# Side-chain replacements in a nanobody directed at MepS

A surface rich in polar side chains and loop backbone poses a chemical problem: a binder must repay the cost of displacing water with well-placed hydrogen bonds, complementary charges and close packing. The site considered here is such a surface, on the murein DD-endopeptidase MepS/murein LD-carboxypeptidase from Eubacteriales, and the binder is a nanobody. All structures and outcomes are computational, with each verdict resting on a predicted complex and none on an experiment.

Target sequence, possibly a single domain: MWGAEGPNSFDCSGFTQYVFKKSVGVSIPRVSRDQSKFGQSVSRSNLQKGDLIFFDTDGSNNGYVSHVGIYMGGNQFIHASSSGKKVIISNMSSYYNSAFVNARRVL

Starting nanobody: DVQLQESGGGLVQAGGSLRLSCAASGSISSLFLVGWWRQAPGKEREFVARINDAGDTFLADSVKGRFTISIDSAENTLALQMNRLKPEDTAVYYCFANDYGEYWGQGTQVTVSS

In silico complex, binder last:
């Protein structure tokens, strides 16, 4: 699924860390909550391809970041599944709009 | 640590309006995420509204179109404007902040009479 040195089973923040290091040589924090405070703040309306996008997937609505992906444009983002066994593209529609916490621009 | 203090609660007739305010010990606009939760007697605390550090707002379905959340940077306060209040909105309203921890105010009572 990923390159030879990539993880066989990554959480979402490990996937984003790997991609940024391998693709553009940028180190970002290991943990999704720390990633959510790293870089420049970006509002939902200003999302651009490559922005990190953060979610609260436990339904608490308290802003606890539990998931992260990379915005791809077109209201879509790429992320590692909760099991870490698949990289998938998801739409920002229904569920993920309600789970959205914030976004960050590193590049 | 962040300290939060609510004000603006009270008794109001159904259909009326109230504006809640929350003051923070530091700059409220620099906090990662701030918001409002409420707890009615005998019920669990429930989400009402939140706003993040980029200004994106989110409201519970039960209050959409009636409540507005905002930050007043000049006054350094978080506000909840509550319009078209219903008896079901009766609860203690808590200011909430998330910034490397969860921080809660003491709560302010809102009572909506029918």
């Amino acid at each position: 699924m990923w390159g030879a040195e990539g993880p066989n089973s990554f959480d979402c923040s490990g996937f984003t860390q790997y991609v940024f290091k391998k693709s553009v040589g940028v180190s970002i924090p290991r943990v999704s909550r720390d990633q959510s405070k790293f870089g420049q703040s970006v509002s939902r309306s200003n999302l651009q391809k490559g922005d990190l996008i953060f979610f609260d997937t436990d339904g608490s609505n308290n802003g606890y970041v539990s998931h992260v992906g990379i915005y791809m444009g077109g209201n879509q983002f790429i992320h590692a599944s909760s099991s870490g066994k698949k990289v998938i593209i998801s739409n920002m529609s229904s569920y993920y709009n309600s789970a959205f916490v914030n976004a960050r621009r590193v590049l | 640590d962040v300290q939060l203090q609510e004000s603006g609660g009270g008794l109001v007739q159904a259909g009326g309006s109230l504006r809640l305010s929350c003051a923070a010990s530091g700059s409220i606009s620099s906090l990662f995420l701030v918001g409002w939760w409420r707890q009615a007697p005998g019920k669990e605390r429930e989400f009402v509204a939140r706003i993040n550090d980029a200004g994106d707002t989110f409201l519970a379905d039960s209050v959409k179109g009636r409540f507005t959340i905002s930050i007043d940077s000049a006054e350094n306060t978080l506000a909840l404007q509550m319009n078209r209040l219903k008896p079901e909105d009766t609860a203690v309203y808590y200011c909430f902040a998330n910034d490397y921890g969860e921080y809660w105010g003491q709560g302010t009572q809102v009572t909506v009479s029918s």

Residues are numbered sequentially along each chain, without an antibody numbering scheme. In the starting model, CDR2 lies against the target's Ser41, Ser43, Arg44, Phe100, Val101 and Arg104. CDR1 and CDR3 reach the target's helical Lys37 and its loop around Asn62, while the binder's framework residues Trp37 and Phe47 rest on that loop at Asn61. Every replacement is made in the binder, and each variant is built on and compared with the running best.

## Variant 1: p.Phe32Leu

Phe32, in CDR1, lies against the target's Ser36, Lys37, Val65, Val101 and Asn102. When introduced into this binder, p.Phe32Leu improves predicted binding, and the variant becomes the running best. Leucine keeps only the contacts with the strand residues Val101 and Asn102, and the binder's Asn98 loses its hydrogen bond to the backbone of target Gly63. A smaller hydrophobic group may sit more comfortably here, although the contacts alone do not explain the gain.

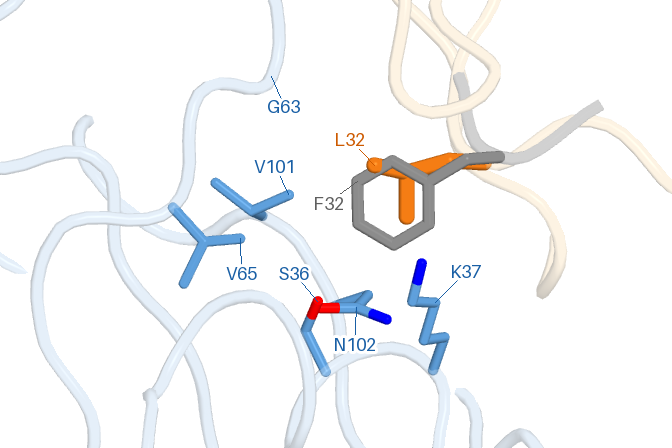
Close-up of p.Phe32Leu near target Lys37, Val101 and Asn102, with the old side chain in gray, the new one in orange and target residues in blue. Here and below, any dashes link polar atoms that lie close in one sampled model; the text follows the consensus of the predictions, so the two can differ.

## Variant 2: p.Leu33Gly

The neighbouring CDR1 residue, Leu33, only grazes the target's Asn62 and Gly63. With p.Leu33Gly, predicted binding goes down sharply. The model finds no reliable placement for the binder. So slight a contact hardly accounts for this, and leucine may instead support the shape of the binder's loops in this sequence.

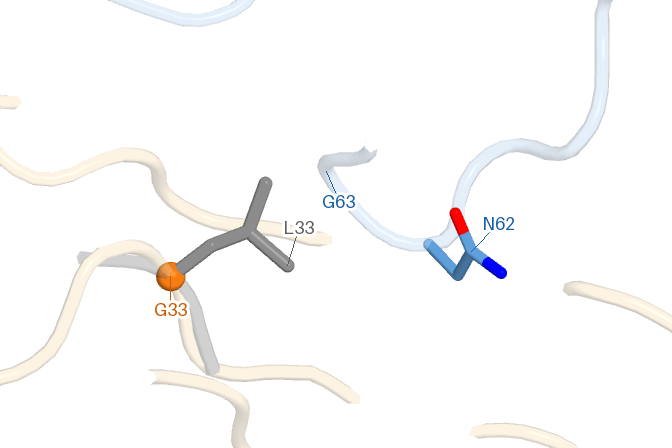
The p.Leu33Gly variant laid onto the earlier pose, beside target Asn62 and Gly63.

## Variant 3: p.Tyr100Phe

Tyr100, in CDR3, rests against the target's Lys37. The replacement p.Tyr100Phe is best regarded as a downgrade to predicted binding. The ring leaves Lys37 and merely brushes the target's Arg33 and Asp34. A wholly nonpolar side chain probably suits these charged surroundings less well than one bearing an oxygen.

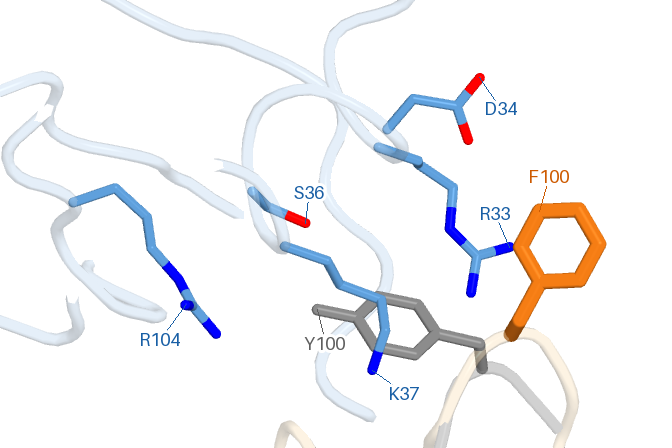
Close-up of p.Tyr100Phe with target Arg33, Asp34 and Lys37.

## Variant 4: p.Leu33Gly/p.Tyr100Asp

This pair replaces Leu33, at the edge of the target's Asn62 and Gly63, and Tyr100, against its Lys37. Modelled binding after p.Leu33Gly/p.Tyr100Asp is much weaker. No dependable pose emerges. Gly33 alone has the same effect in this background, so little can be concluded about the aspartate except that it offers no rescue.

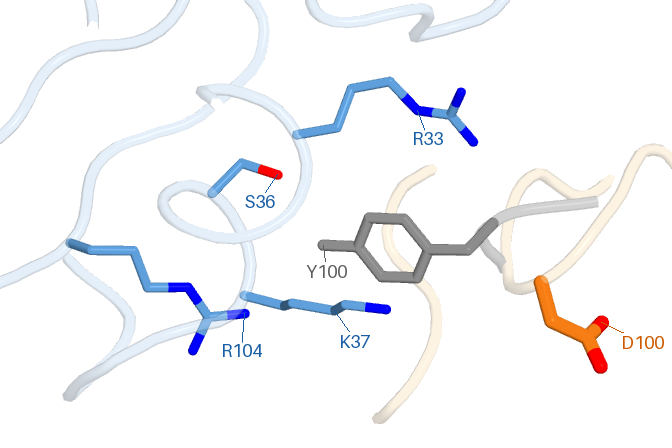
The p.Tyr100Asp replacement near target Arg33 and Lys37, with the variant laid onto the earlier pose.

## Variant 5: p.Phe96Ser/p.Tyr100Asp

In CDR3, Phe96 covers the target's Asn62, and Tyr100 meets its Lys37. With p.Phe96Ser/p.Tyr100Asp in place, the binder is predicted to underperform the running best by a wide margin. Its position on the target is unresolved. Removing the ring at 96 may leave the target loop unsupported, but the two replacements cannot be separated.

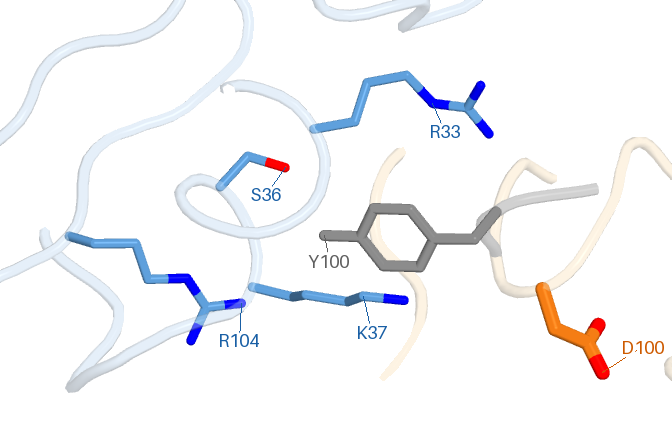
The p.Tyr100Asp replacement of this pair, laid onto the earlier pose beside target Ser36 and Lys37.

## Variant 6: p.Asp56Ser

Asp56, in CDR2, contacts the target's Ser43, Arg44 and Phe100 and hydrogen-bonds to the Arg44 backbone. It seems from the model that the p.Asp56Ser variant binds far less strongly than the running best. The complex can no longer be predicted with confidence. Serine is shorter and uncharged, and presumably cannot reproduce the hold of a carboxylate on this loop.

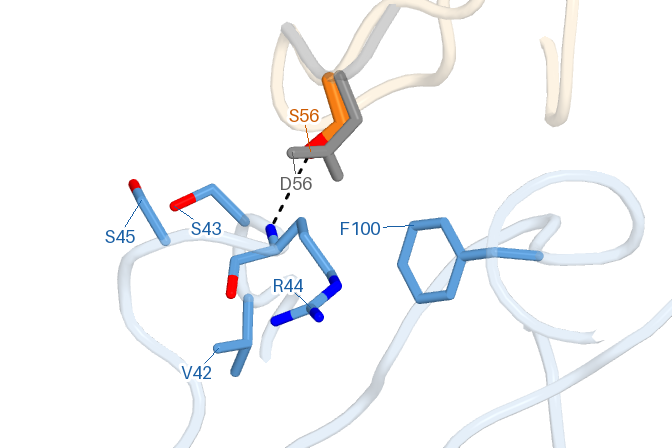
Close-up of p.Asp56Ser with target Ser43, Arg44 and Phe100.

## Variant 7: p.Ala54Trp/p.Asp56Leu

Ala54, also in CDR2, sits against the target's Ser43, while Asp56 engages Ser43, Arg44 and Phe100. When introduced together, p.Ala54Trp/p.Asp56Leu severely impair predicted binding. No convincing pose remains. Tryptophan may be too bulky for the space that alanine fills, and leucine's side chain cannot hydrogen-bond; either could be responsible.

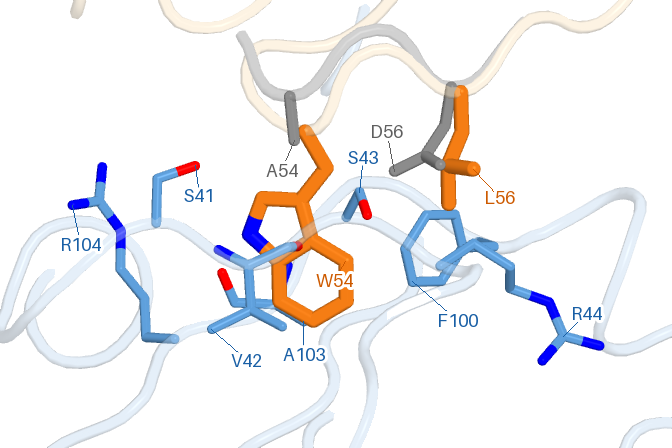
The p.Ala54Trp/p.Asp56Leu variant laid onto the earlier pose, near target Ser43, Arg44 and Phe100.

## Variant 8: p.Asn98Glu

Asn98, in CDR3, forms a hydrogen bond with the backbone of the target's Asn62. For p.Asn98Glu, computed binding goes down steeply. The binder has no well-defined placement. A negative charge may be poorly tolerated near the backbone carbonyls of this target loop.

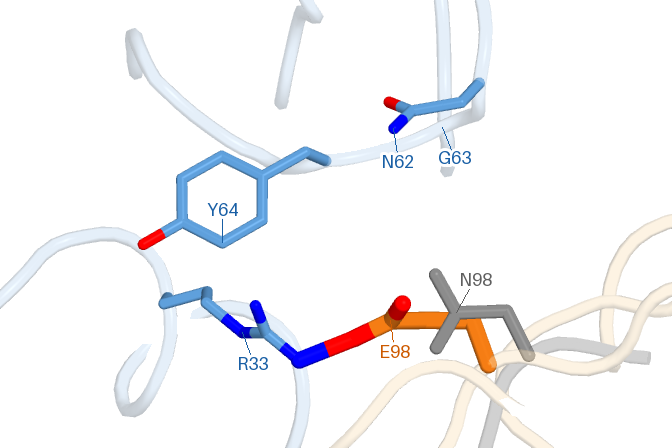
Close-up of p.Asn98Glu with target Asn62, Gly63 and Tyr64.

## Variant 9: p.Phe58Ser/p.Tyr100Ser

In the running best, Phe58 of CDR2 lies against the target's Ser98, and Tyr100 against its Lys37. The pair p.Phe58Ser/p.Tyr100Ser amounts to a large downgrade in predicted binding. The model settles on no trustworthy arrangement. Losing aromatic surface at both ends of the interface is a plausible cause, though the share of each replacement is unknown.

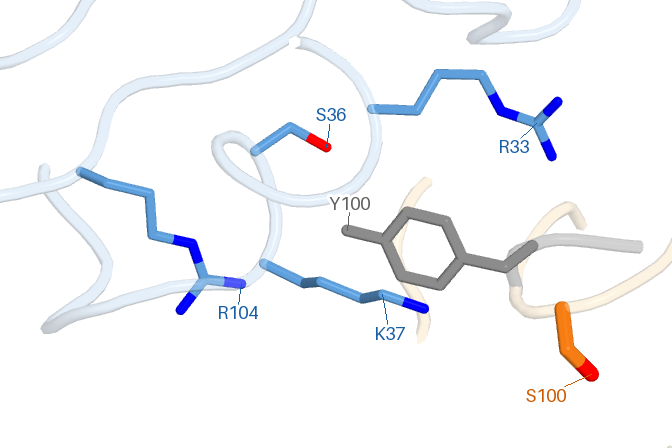
The p.Tyr100Ser replacement near target Arg33 and Lys37, with the variant laid onto the earlier pose.

## Variant 10: p.Arg50Lys

Arg50, in CDR2, hydrogen-bonds to the target's Asn61 and to the backbone of its Ser98 and Phe100. Predicted binding after p.Arg50Lys is far weaker. Lysine keeps the bond to Asn61 but loses those to the backbone, and new packing of the binder's Asn52 on target Val101 does not compensate. Since the charge is unchanged, the reach and broad donor geometry of the guanidinium group appear to matter.

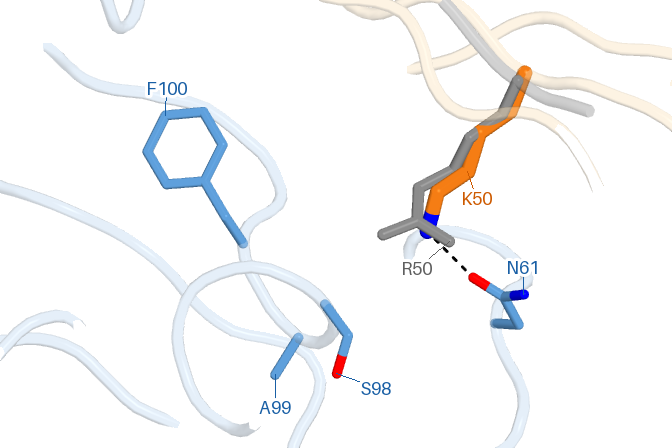
Close-up of p.Arg50Lys with target Asn61, Ser98 and Phe100.

## Variant 11: p.Leu33Met

Leu33, in light contact with the target's Asn62 and Gly63, is now exchanged for an unbranched residue of similar size. With p.Leu33Met in place, the binder falls far below the running best in the prediction. No credible pose is found. The contacts do not explain this, but hydrophobicity alone seems insufficient here.

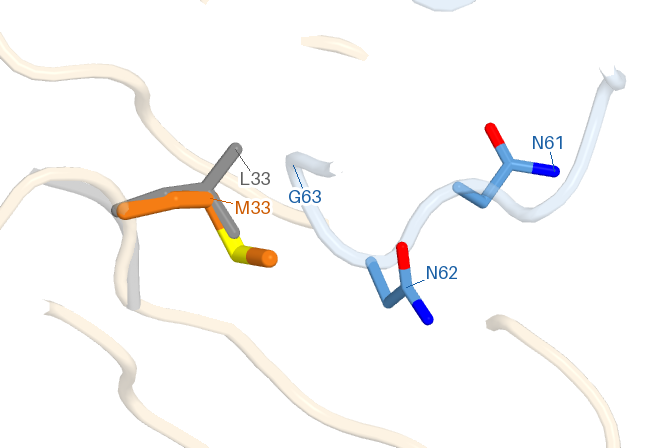
The p.Leu33Met variant laid onto the earlier pose, beside target Asn61, Asn62 and Gly63.

## Variant 12: p.Leu32Met/p.Leu33Phe

Leu32 rests on the target's Val101 and Asn102, and Leu33 skims its Asn62 and Gly63. The p.Leu32Met/p.Leu33Phe variant appears in the model to bind about as strongly as the running best, which is retained. Met32 reaches the target's Ser36, Lys37, Val65 and Asn102, while Phe33 lies along Asn61, Asn62 and Gly63. Broader contact brings no net benefit, although opposing effects of the two replacements could be hidden.

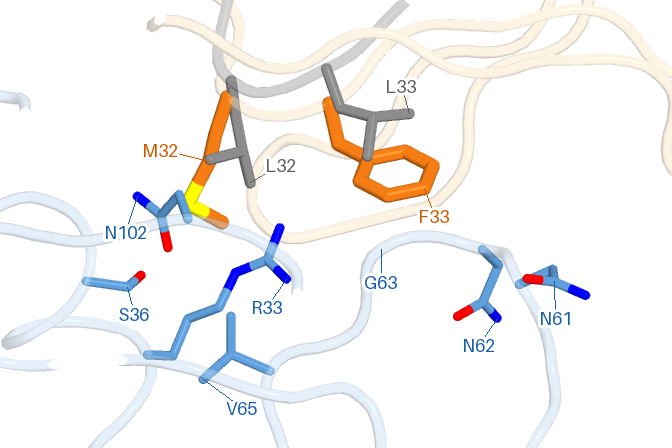
Close-up of p.Leu32Met/p.Leu33Phe with target Ser36, Asn61, Asn62, Gly63, Val65 and Asn102.

## Variant 13: p.Leu33Ser

Here a small polar residue replaces Leu33 and its marginal contact with the target's Asn62 and Gly63. When introduced into this binder, p.Leu33Ser greatly impairs predicted binding. Serine makes no consistent target contact and the pose shifts, parting the binder's Asp56 from target Phe100 and its Phe58 from target Ser98. These distant losses suggest that position 33 influences how the whole binder sits.

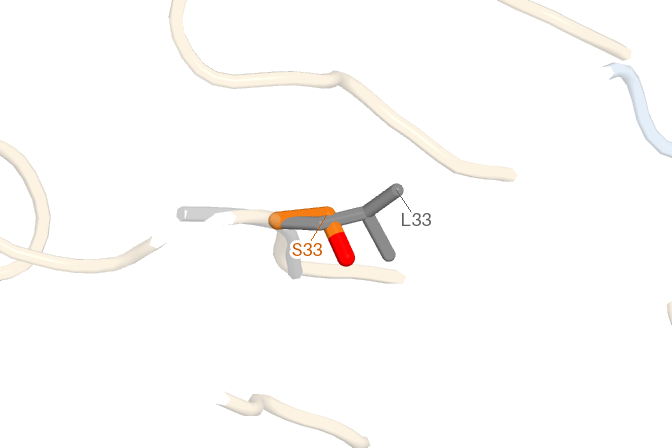
Close-up of p.Leu33Ser with the old binder laid onto the new pose, where no target residue is near enough to be drawn.

## Variant 14: p.Asn98Lys/p.Tyr100Asp

Asn98 bonds to the backbone of the target's Asn62, and Tyr100 leans on its Lys37. With p.Asn98Lys/p.Tyr100Asp, predicted binding goes up, and both replacements enter the running best. Lys98 gives up the hydrogen bond and lies against target Gly63, while Asp100 forms a salt bridge with Lys37. Charge pairing probably helps, but Asp100 also appears in two much weaker variants, so the gain can be assigned only to the pair.

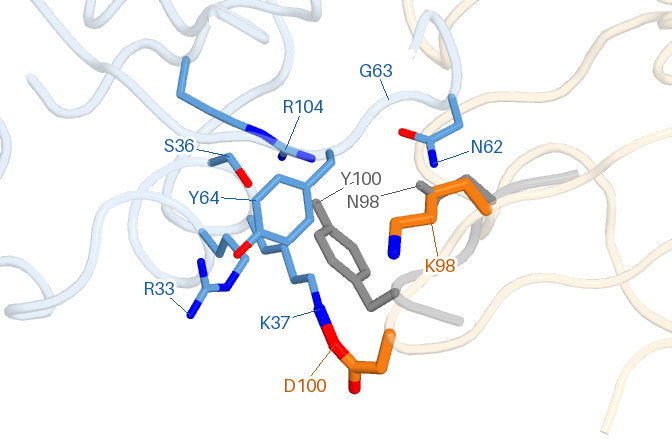
Close-up of p.Asn98Lys/p.Tyr100Asp with target Lys37, Asn62, Gly63 and Tyr64.

## Variant 15: p.Leu33Gly

Leu33 still only grazes the target's Asn62 and Gly63, now in a binder carrying Lys98 and Asp100. In this setting, p.Leu33Gly is a large upgrade to predicted binding and is carried forward.

Glycine itself makes just as little contact, but the interface rearranges. The binder's Leu32 gains target Gly63, Asp53 gains a hydrogen bond to Asn102, and Phe58 packs against Phe100. Meanwhile, the binder's Arg50 loses its bonds to Asn61 and the Ser98 backbone, and Asp56 leaves Phe100.

Variant 4 differs from this design only in having asparagine at 98, so the benefit of glycine depends on Lys98. The long lysine may supply support that leucine previously provided, leaving glycine free to let the binder settle differently.

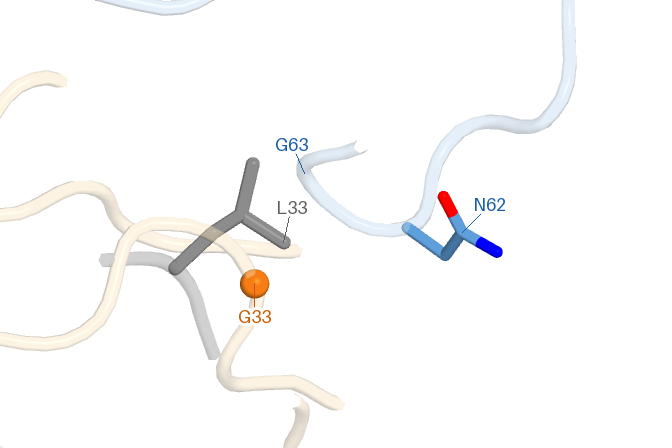
Close-up of p.Leu33Gly with target Asn62 and Gly63.

## Variant 16: p.Asp56Phe/p.Phe58His

Asp56 contacts the target's Ser43 and Arg44 and bonds to the Arg44 backbone, while Phe58 rests on target Phe100. Computed binding after p.Asp56Phe/p.Phe58His is much weaker. The pose becomes uncertain. Loss of the carboxylate would fit the other results at 56, though a more polar ring at 58 may contribute.

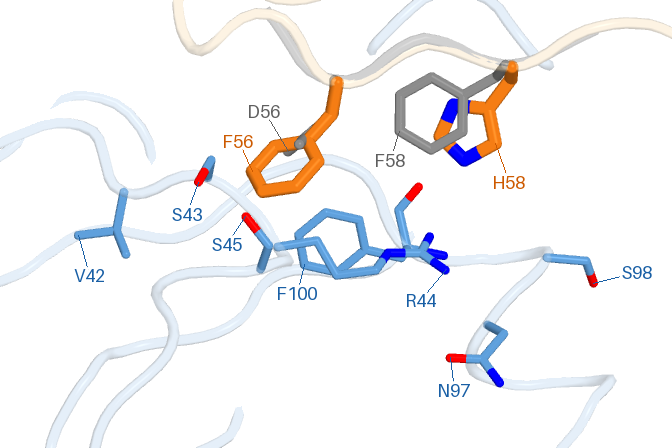
The p.Asp56Phe/p.Phe58His variant laid onto the earlier pose, near target Ser43, Arg44 and Phe100.

## The resulting design

The overall best is variant 15, which carries p.Phe32Leu/p.Leu33Gly/p.Asn98Lys/p.Tyr100Asp. It is predicted to bind far better than the starting nanobody, with a confidently modelled interface.

Final sequence: DVQLQESGGGLVQAGGSLRLSCAASGSISSLLGVGWWRQAPGKEREFVARINDAGDTFLADSVKGRFTISIDSAENTLALQMNRLKPEDTAVYYCFAKDDGEYWGQGTQVTVSS

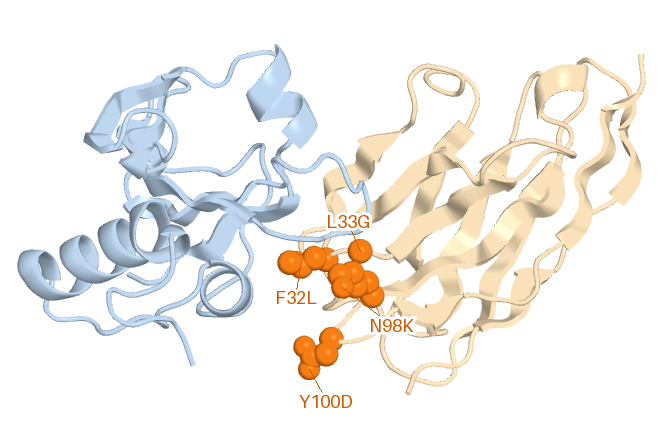
The whole final complex, with the target in pale blue, the binder in pale orange and side chains that differ from the start as orange spheres.

## What the target asks of a binder

The predictions favor keeping CDR2 intact: arginine at 50 for the backbone of target Phe100, and aspartate at 56 for the backbone of Arg44. Alongside them, the binder's Asn52 bonds to the Val101 backbone, and Asp53 bonds to Ser41 and Asn102 and pairs with Arg104, although neither binder position is varied. Ala54 against target Ser43, Phe58 against Phe100 and Phe96 against Asn62 are changed only in pairs, so their retention is prudent but not individually established. The untested framework aromatics Trp37 and Phe47 cover target Asn61.

Elsewhere, the models favor leucine at 32 against the target's Val101 and Asn102, lysine at 98 along its Asn62 and Tyr64, and aspartate at 100 opposite its Lys37. Glycine at 33 is favored only once that CDR3 pair is present. In the backgrounds tested, the predictions argue against lysine at 50, loss of the carboxylate at 56, glutamate at 98, phenylalanine at 100, and methionine or serine at 33.